# A nanobody against a DUF6894 protein from Tianweitania sediminis

The target is a DUF6894 domain-containing protein from the bacterium Tianweitania sediminis; the sequence used may represent a single domain.

Target sequence: MPRYFFHIDDGAHLPDHEGHDLPSLKAAQAEALRSAGSILRDADHLIFDLASSWQMAVTDESHRLLFTLRFNADVPSGSIIFRPT

Starting nanobody: QVQLQESGGGLVQAGGSLRLSCAASGSILFILRVDWDRQAPGKQRELVATIRLGGRTDYADSVKGRFTISRDNAKNTVYLQMNSLKPEDTAVYYCNALILRHSGPSQDYWGQGTQVTVSS

Structure prediction before any mutation:
Amino acid sequence: MPRYFFHIDDGAHLPDHEGHDLPSLKAAQAEALRSAGSILRDADHLIFDLASSWQMAVTDESHRLLFTLRFNADVPSGSIIFRPT
Amino acid sequence: QVQLQESGGGLVQAGGSLRLSCAASGSILFILRVDWDRQAPGKQRELVATIRLGGRTDYADSVKGRFTISRDNAKNTVYLQMNSLKPEDTAVYYCNALILRHSGPSQDYWGQGTQVTVSS
């Protein structure tokens, strides 16, 4: 079973040394979404800190980068009227 | 299953220092938050320090400038450096961690506690 590694970079590198055995790339993408969702819900203040952004880089056993999820929140410094056109 | 183990407690004279460790073991995907709490006899449990994913820290007013929380991500270990200790810091110190395993929602785990005794 392939092993995938879910690395976080939030200004400090947090490597996944253990990895997670999953049956496919599609399963690794689902795990990345599930885990990122939990981080966003449960690590409050992380994404709305103006000095913070973070990403999750997912690699295989050969250290090939498979995909990256990137997260940030931008808070305007003044009143901005959003016009979707 | 995840387990937390505190260590580093003991007896120390006022003005001394101790370093507590909270080591997490088991199948861990991410540690989202670690809290250090303390409870002295006859008192309510008090939040002492917090470190979150991303490195943001918070401290109780009673320990600001004396205690420092830090982490070693490679070891899944969080430390509490306690300097300028006072008799009022005497308590059992507990670590509590919000941990995400590779399945299911994130979950809180607790250690058994380590005694810190500060003599005058």
């Amino acid at each position: 079973m392939p092993r995938y590694f879910f690395h976080i970079d939030d200004g400090a590198h947090l490597p996944d040394h253990e990895g997670h055995d999953l049956p496919s790339l599609k399963a690794a993408q689902a795990e990345a979404l599930r885990s990122a969702g939990s981080i966003l819900r449960d690590a409050d203040h992380l994404i709305f800190d103006l000095a913070s952004s973070w990403q999750m880089a997912v690699t295989d056993e050969s250290h090939r980068l498979l995909f990256t999820l990137r997260f940030n929140a931008d808070v305007p410094s003044g009143s901005i009227i959003f016009r979707p056109t | 299953q995840v387990q937390l183990q505190e260590s580093g407690g003991g007896l120390v004279q006022a003005g001394g220092s101790l370093r507590l460790s909270c080591a997490a073991s088991g199948s861990i995907l991410f540690i989202l938050r670690v809290d250090w709490d303390r409870q002295a006899p006859g008192k309510q449990r008090e939040l002492v320090a917090t470190i979150r994913l991303g490195g943001r820290t918070d401290y109780a007013d009673s320990v600001k400038g004396r205690f420092t929380i830090s982490r070693d991500n490679a070891k899944n270990t969080v430390y509490l450096q306690m300097n300028s200790l006072k008799p009022e810091d005497t308590a059992v110190y507990y670590c509590n961690a919000l941990i995400l395993r590779h399945s299911g929602p994130s979950q809180d785990y607790w250690g058994q506690g380590t005694q810190v005794t500060v003599s005058s």

The site combines nonpolar strand residues (Phe6, Ile8, Met56), a helical face (Ser35, Ser38, Ile39, Asp42) and neighboring loops (Asp10, Leu14, His20). The nanobody approaches with all three complementarity-determining regions (CDRs) and some framework. Numbering is sequential along each chain, with no antibody scheme applied.

All structures and binding outcomes here come from computation, and none has been measured.

## Ser27→Arg and Leu100→Asn

This pair is expected to hurt binding. In the starting design, Ser27 of CDR1 grazes target Glu18, and Leu100 of CDR3 rests against target Ser35 and Ser38. The candidate cannot be placed reliably on the target, so neither substitution can be blamed individually.

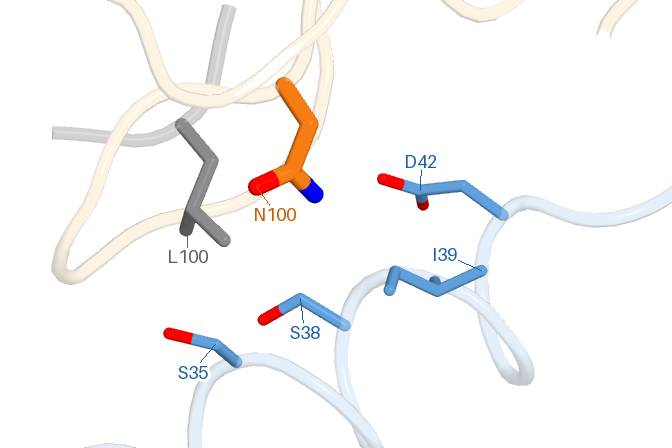
Leu100→Asn near target Ser35, Ser38, Ile39 and Asp42, with the old side chain gray, the new one orange and target residues blue. Each close-up shows one of several predicted models, with close polar atoms joined by dashes; the discussion ignores those that don't recur across predictions.

## Leu100→Asn

Alone, Leu100→Asn is also expected to hurt, and again no dependable binding arrangement emerges. Asparagine is close to leucine in size but polar. Small helical serines can leave room for a nonpolar side chain to lie flat, which may be why leucine suits this spot. The starting sequence remains the working design.

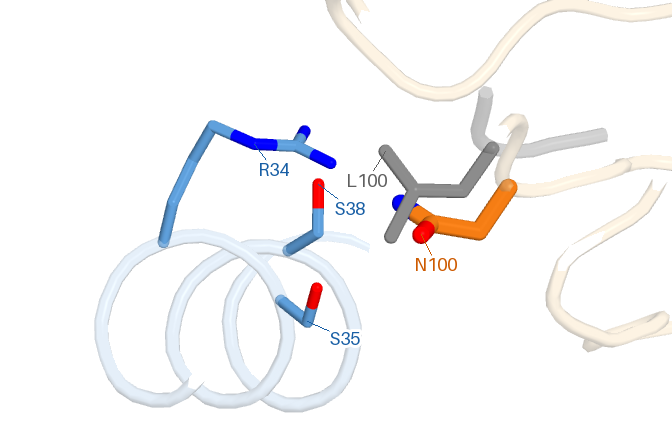
Leu100→Asn beside target Arg34, Ser35 and Ser38.

## His102→Gln

Predicted binding suffers with His102→Gln in CDR3. The histidine lies against target His20, whereas the glutamine candidate has no well-defined position on the target. With no new contacts to inspect, the cause stays open, and histidine is kept.

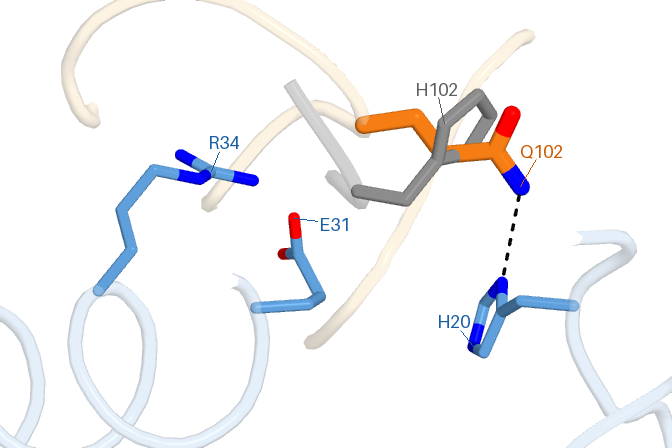
His102→Gln with target His20, Glu31 and Arg34.

## Ser27→Phe

Ser27→Phe should make little difference. Serine only brushes target Glu18, and phenylalanine finds no lasting partner. An aromatic ring apparently has nothing to gain at this acidic edge, so serine stays.

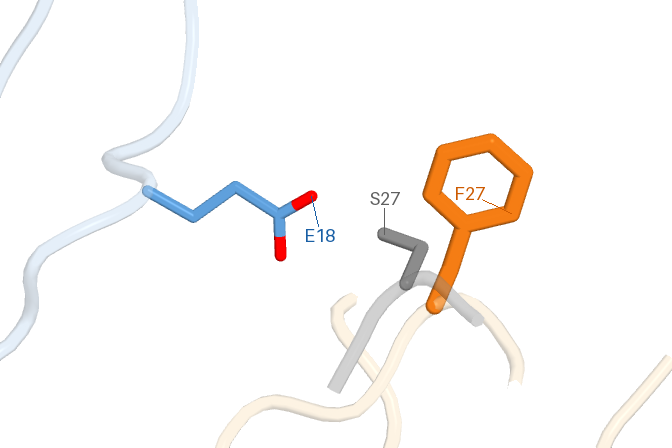
Ser27→Phe near target Glu18.

## Leu53→Met

In CDR2, Leu53→Met is expected to help. Leucine touches target Leu14 and Ile39; methionine keeps Ile39 and reaches Asp10, Leu46 and Trp54. Its longer, unbranched chain probably adapts better to this largely nonpolar patch. Elsewhere, binder Ser27 gains a hydrogen bond to target Glu18, while binder Leu98 leaves target Asp42. This candidate becomes the working design.

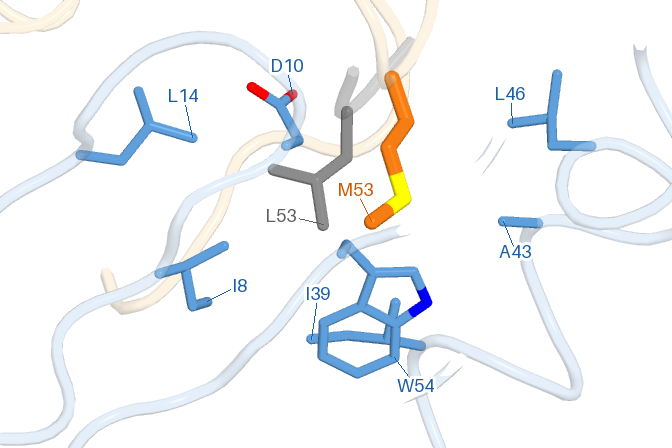
Leu53→Met among target Asp10, Leu14, Ile39, Leu46 and Trp54.

## Phe30→Leu

The prediction is essentially unchanged by Phe30→Leu in CDR1. Leucine preserves contact with target Ile8 and Ile39 but gives up Leu14, and binder Arg56 loses its salt bridge to target Asp49. A smaller hydrophobic group seems sufficient here, but without a gain it is not adopted.

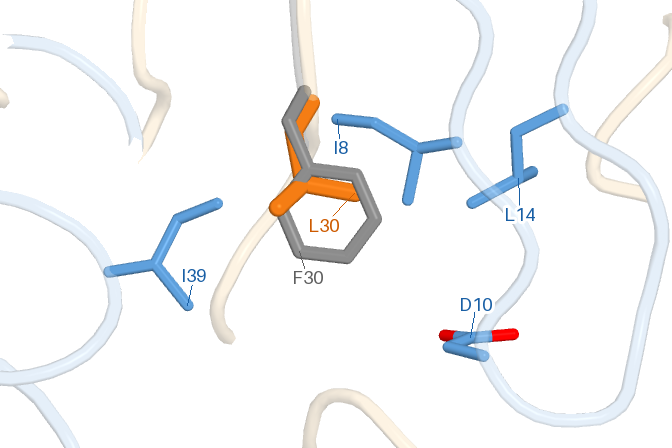
Phe30→Leu with target Ile8, Leu14 and Ile39.

## His102→Pro and Gly104→Ser

Together, these CDR3 substitutions are expected neither to help nor to hurt. Proline loses the histidine's hydrogen bonds to target Asp16, His20 and Arg34 and makes only glancing contact. Ser104 retains the glycine's backbone hydrogen bond to Arg34.

New interactions may compensate, including a bond from the backbone of binder Ser103 to target Glu31. Histidine is thus dispensable in this setting, although the working design keeps it.

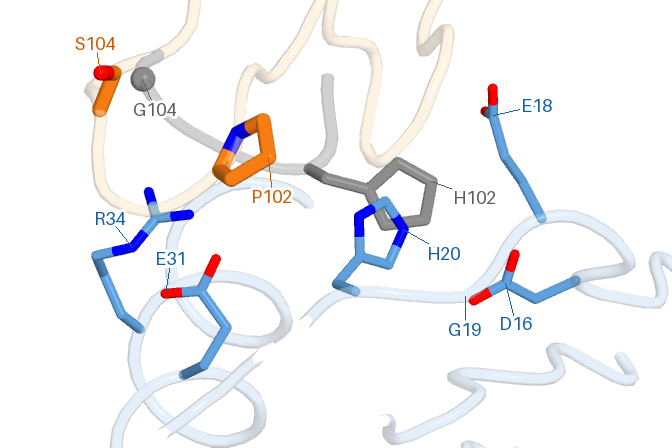
His102→Pro and Gly104→Ser near target Asp16, His20, Glu31 and Arg34.

## Ser103→Gly and Gly104→Arg

This CDR3 pair is expected to help. Where Ser103 only skims target Arg34, Gly103 forms a backbone hydrogen bond to target Glu31. Arg104 keeps the existing backbone bond to Arg34, while binder His102 loses its own.

Moving the flexible glycine by one position may let the loop fit the helix better. Arginine makes no salt bridge, and neither substitution can be credited alone. Both enter the working design.

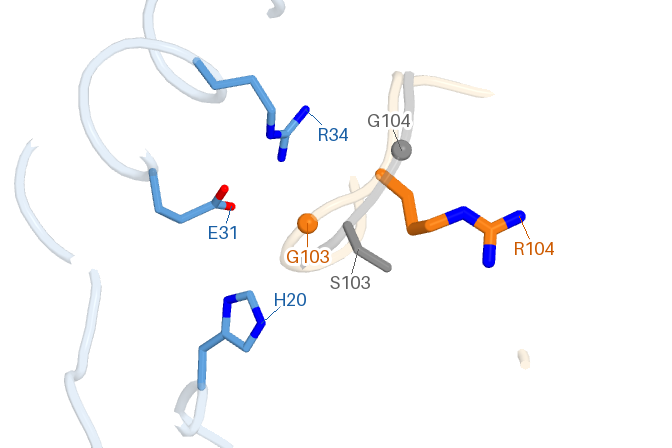
Ser103→Gly and Gly104→Arg beside target His20, Glu31 and Arg34.

## Arg101→Gln

No appreciable change is predicted for Arg101→Gln. Both side chains sit at the fringe of target Arg34, suggesting that charge matters little at this CDR3 position. Arginine remains.

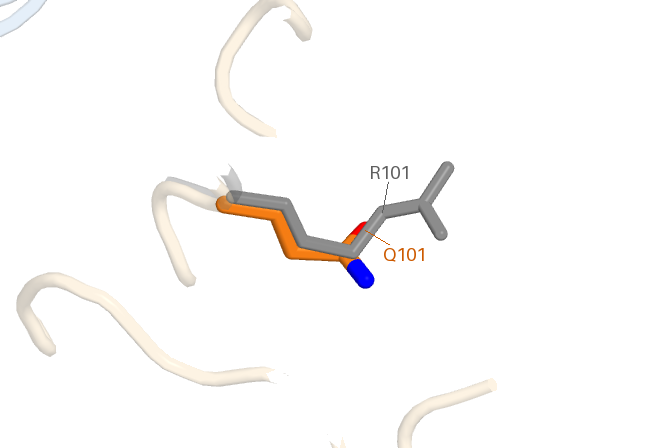
Arg101→Gln, with no target residue close enough to be drawn.

## Leu29→Tyr and Phe30→Leu

Binding is expected to benefit from these two CDR1 substitutions. Leu29 contacts target Phe6, Ile8 and Asp16. Tyrosine gives up Ile8 but keeps the others and adds a hydrogen bond to the backbone of Phe6. Leu30 still touches target Ile8 and Ile39, relinquishing Asp10 and Leu14.

Tyrosine offers both a packing surface and a hydroxyl group, a good match for an accessible strand backbone. Since Phe30→Leu alone was neutral in an earlier design, tyrosine is the likelier contributor, though it may need the smaller neighbor. The pair is carried forward.

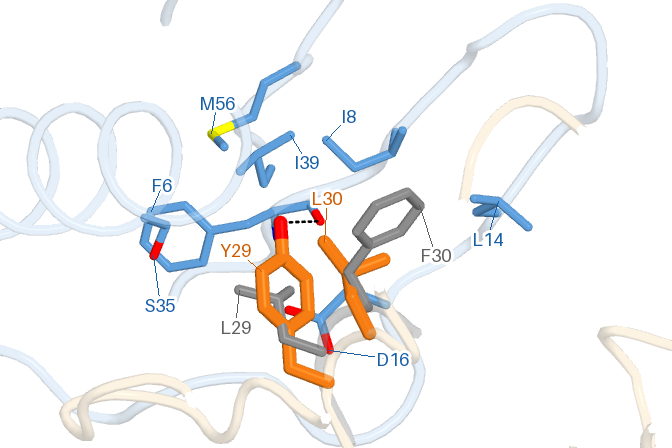
Leu29→Tyr and Phe30→Leu with target Phe6, Ile8, Asp16 and Ile39.

## Ile28→Val and Gly54→Leu

These substitutions are expected to hurt severely. Ile28 in CDR1 has only slight contact with target Glu18, while the backbone of Gly54 in CDR2 hydrogen-bonds to target Asp10. The candidate yields no trustworthy model of the complex. Leucine could crowd that close backbone approach or disfavor a turn that needs glycine, but valine's role is not separated out. Neither is kept.

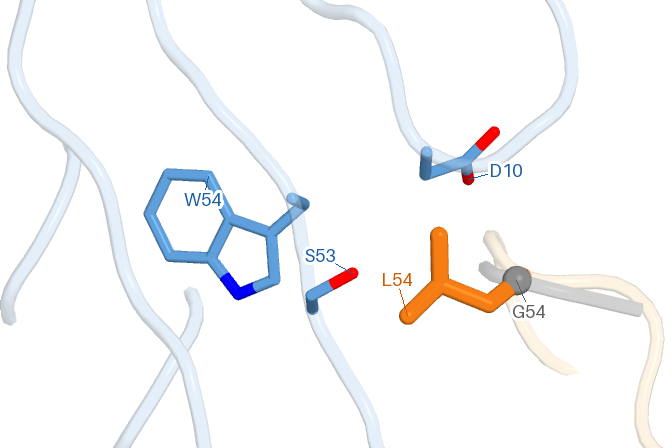
Gly54→Leu, laid onto the earlier design's pose, near target Asp10, Ser53 and Trp54.

## Gln107→Glu

Gln107→Glu leaves expected binding about where it was. Neither residue at this CDR3 position engages the target consistently, so the added charge probably has no partner. Glutamine stays.

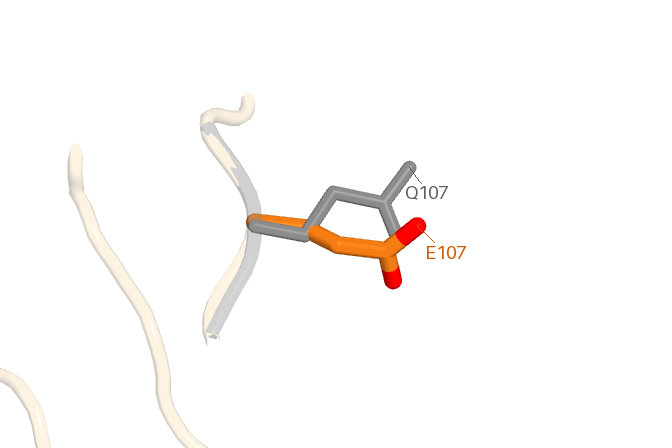
Gln107→Glu, with no target residue within drawing range.

## Leu100→Tyr and Arg101→Thr

The models expect this CDR3 pair to hurt. Tyr100 retains leucine's contacts with target Ser35 and Ser38, adds Ile39 and hydrogen-bonds to Arg34, while Thr101 loses arginine's faint touch on Arg34.

Elsewhere, binder Gly103 loses its bond to target Glu31, and framework Arg71 loses its salt bridge to target Asp10. The larger ring may gain locally while unsettling the overall fit, although threonine could also contribute. The working design stands.

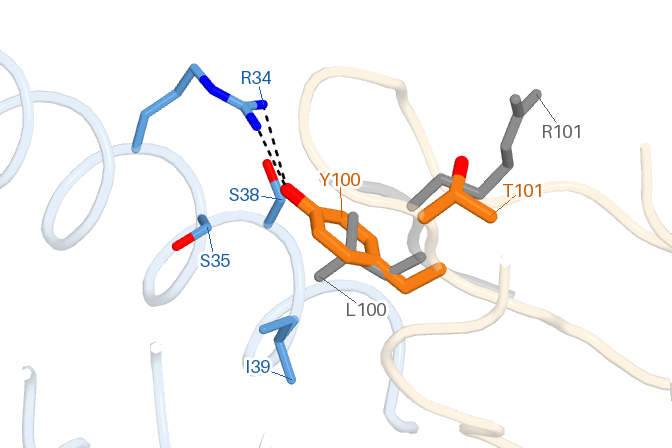
Leu100→Tyr and Arg101→Thr against target Arg34, Ser35, Ser38 and Ile39.

## Tyr29→Ile and Leu32→Val

A large loss of binding is predicted for this CDR1 pair. Isoleucine cannot make tyrosine's hydrogen bond to the backbone of target Phe6 and only skims the surrounding surface. Valine hardly reaches target Asp42, against which leucine rests. Shortening both side chains probably loosens the loop's hold on strand and helix at once. Both are discarded.

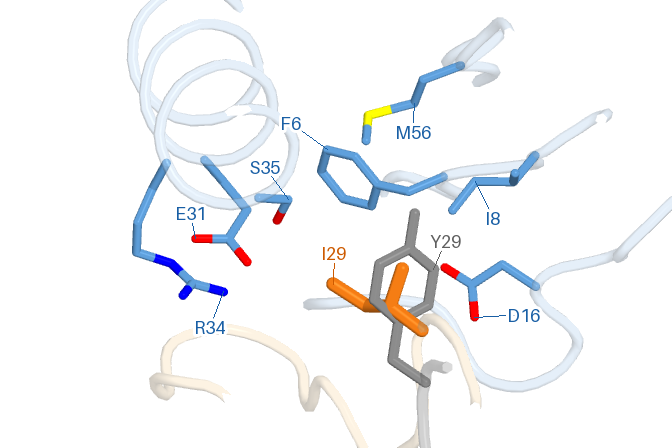
Tyr29→Ile near target Phe6, Ile8, Asp16 and Ser35.

## Arg33→Ile

Arg33→Ile in CDR1 is expected to be neutral. Arginine has no persistent target contact, and isoleucine merely grazes target Asp42. The salt bridge between binder Arg71 and target Asp10 disappears without an evident penalty, so it seems inessential. Arg33 is retained.

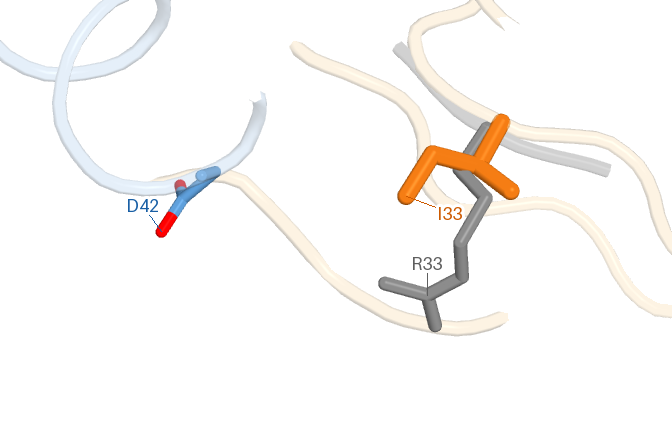
Arg33→Ile beside target Asp42.

## Ser106→Thr

Predicted binding holds level with Ser106→Thr in CDR3. Serine's hydrogen bond to target Asp42 gives way to a light touch on target Ser38. That bond may be worth little because water can replace it. Serine stays.

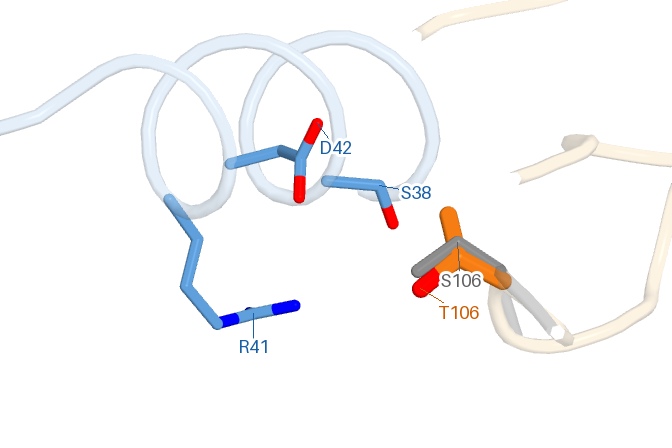
Ser106→Thr with target Ser38, Arg41 and Asp42.

## Arg52→Thr

In CDR2, Arg52→Thr is expected to hurt greatly. Arginine hydrogen-bonds to the backbone of target Asp42 and lies along target Leu46; threonine maintains neither contact and is presumably too short.

The salt bridge from binder Arg71 also goes. However, that bridge and the Leu46 contact have each vanished in neutral candidates, which points to the backbone hydrogen bond as the more important loss. Arginine is kept.

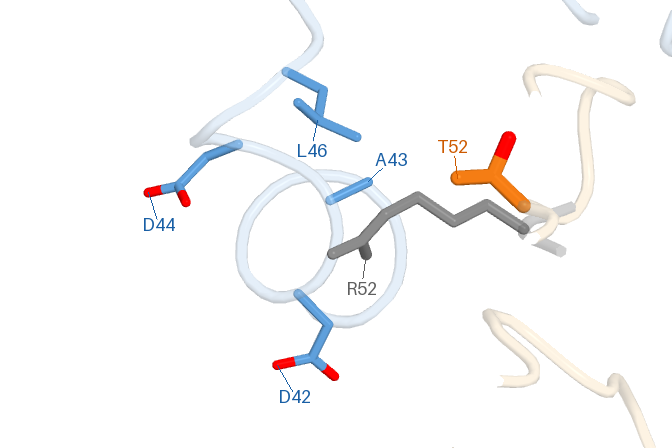
Arg52→Thr near target Asp42, Ala43, Asp44 and Leu46.

## The resulting design

The best design carries Leu29→Tyr, Phe30→Leu, Leu53→Met, Ser103→Gly and Gly104→Arg. It is predicted to bind far better than the starting nanobody, with a confidently modelled interface.

Final sequence: QVQLQESGGGLVQAGGSLRLSCAASGSIYLILRVDWDRQAPGKQRELVATIRMGGRTDYADSVKGRFTISRDNAKNTVYLQMNSLKPEDTAVYYCNALILRHGRPSQDYWGQGTQVTVSS

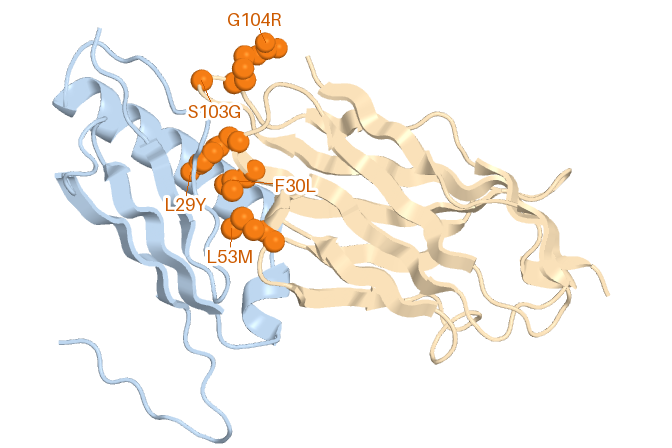
The final complex, with the target pale blue, the binder pale orange and the side chains that differ from the start as orange spheres.

## What the target asks of a binder

The predictions favor nonpolar contact secured by hydrogen bonds involving backbone atoms. In CDR1, that means tyrosine at 29 for target Phe6, leucine or phenylalanine at 30 for target Ile8 and Ile39, and probably leucine's reach at 32 for target Asp42.

In CDR2, they favor a long hydrogen-bond donor, arginine, at 52, flexible methionine at 53 against target Ile39, and probably glycine at 54 beside target Asp10. In CDR3, they favor leucine at 100 over the target's helical serines, with Gly103 and Arg104 presenting their backbones to target Glu31 and Arg34. His102 is a reasonable choice but not indispensable.

The changes they disfavor are shortening Arg52, placing asparagine at 100 or glutamine at 102, and shrinking 29 and 32 together. Bulk at 54 or 100 is also suspect, on evidence from paired substitutions. Binder positions 27, 33, 101, 106 and 107 each tolerate a replacement, but show no predicted gain from it.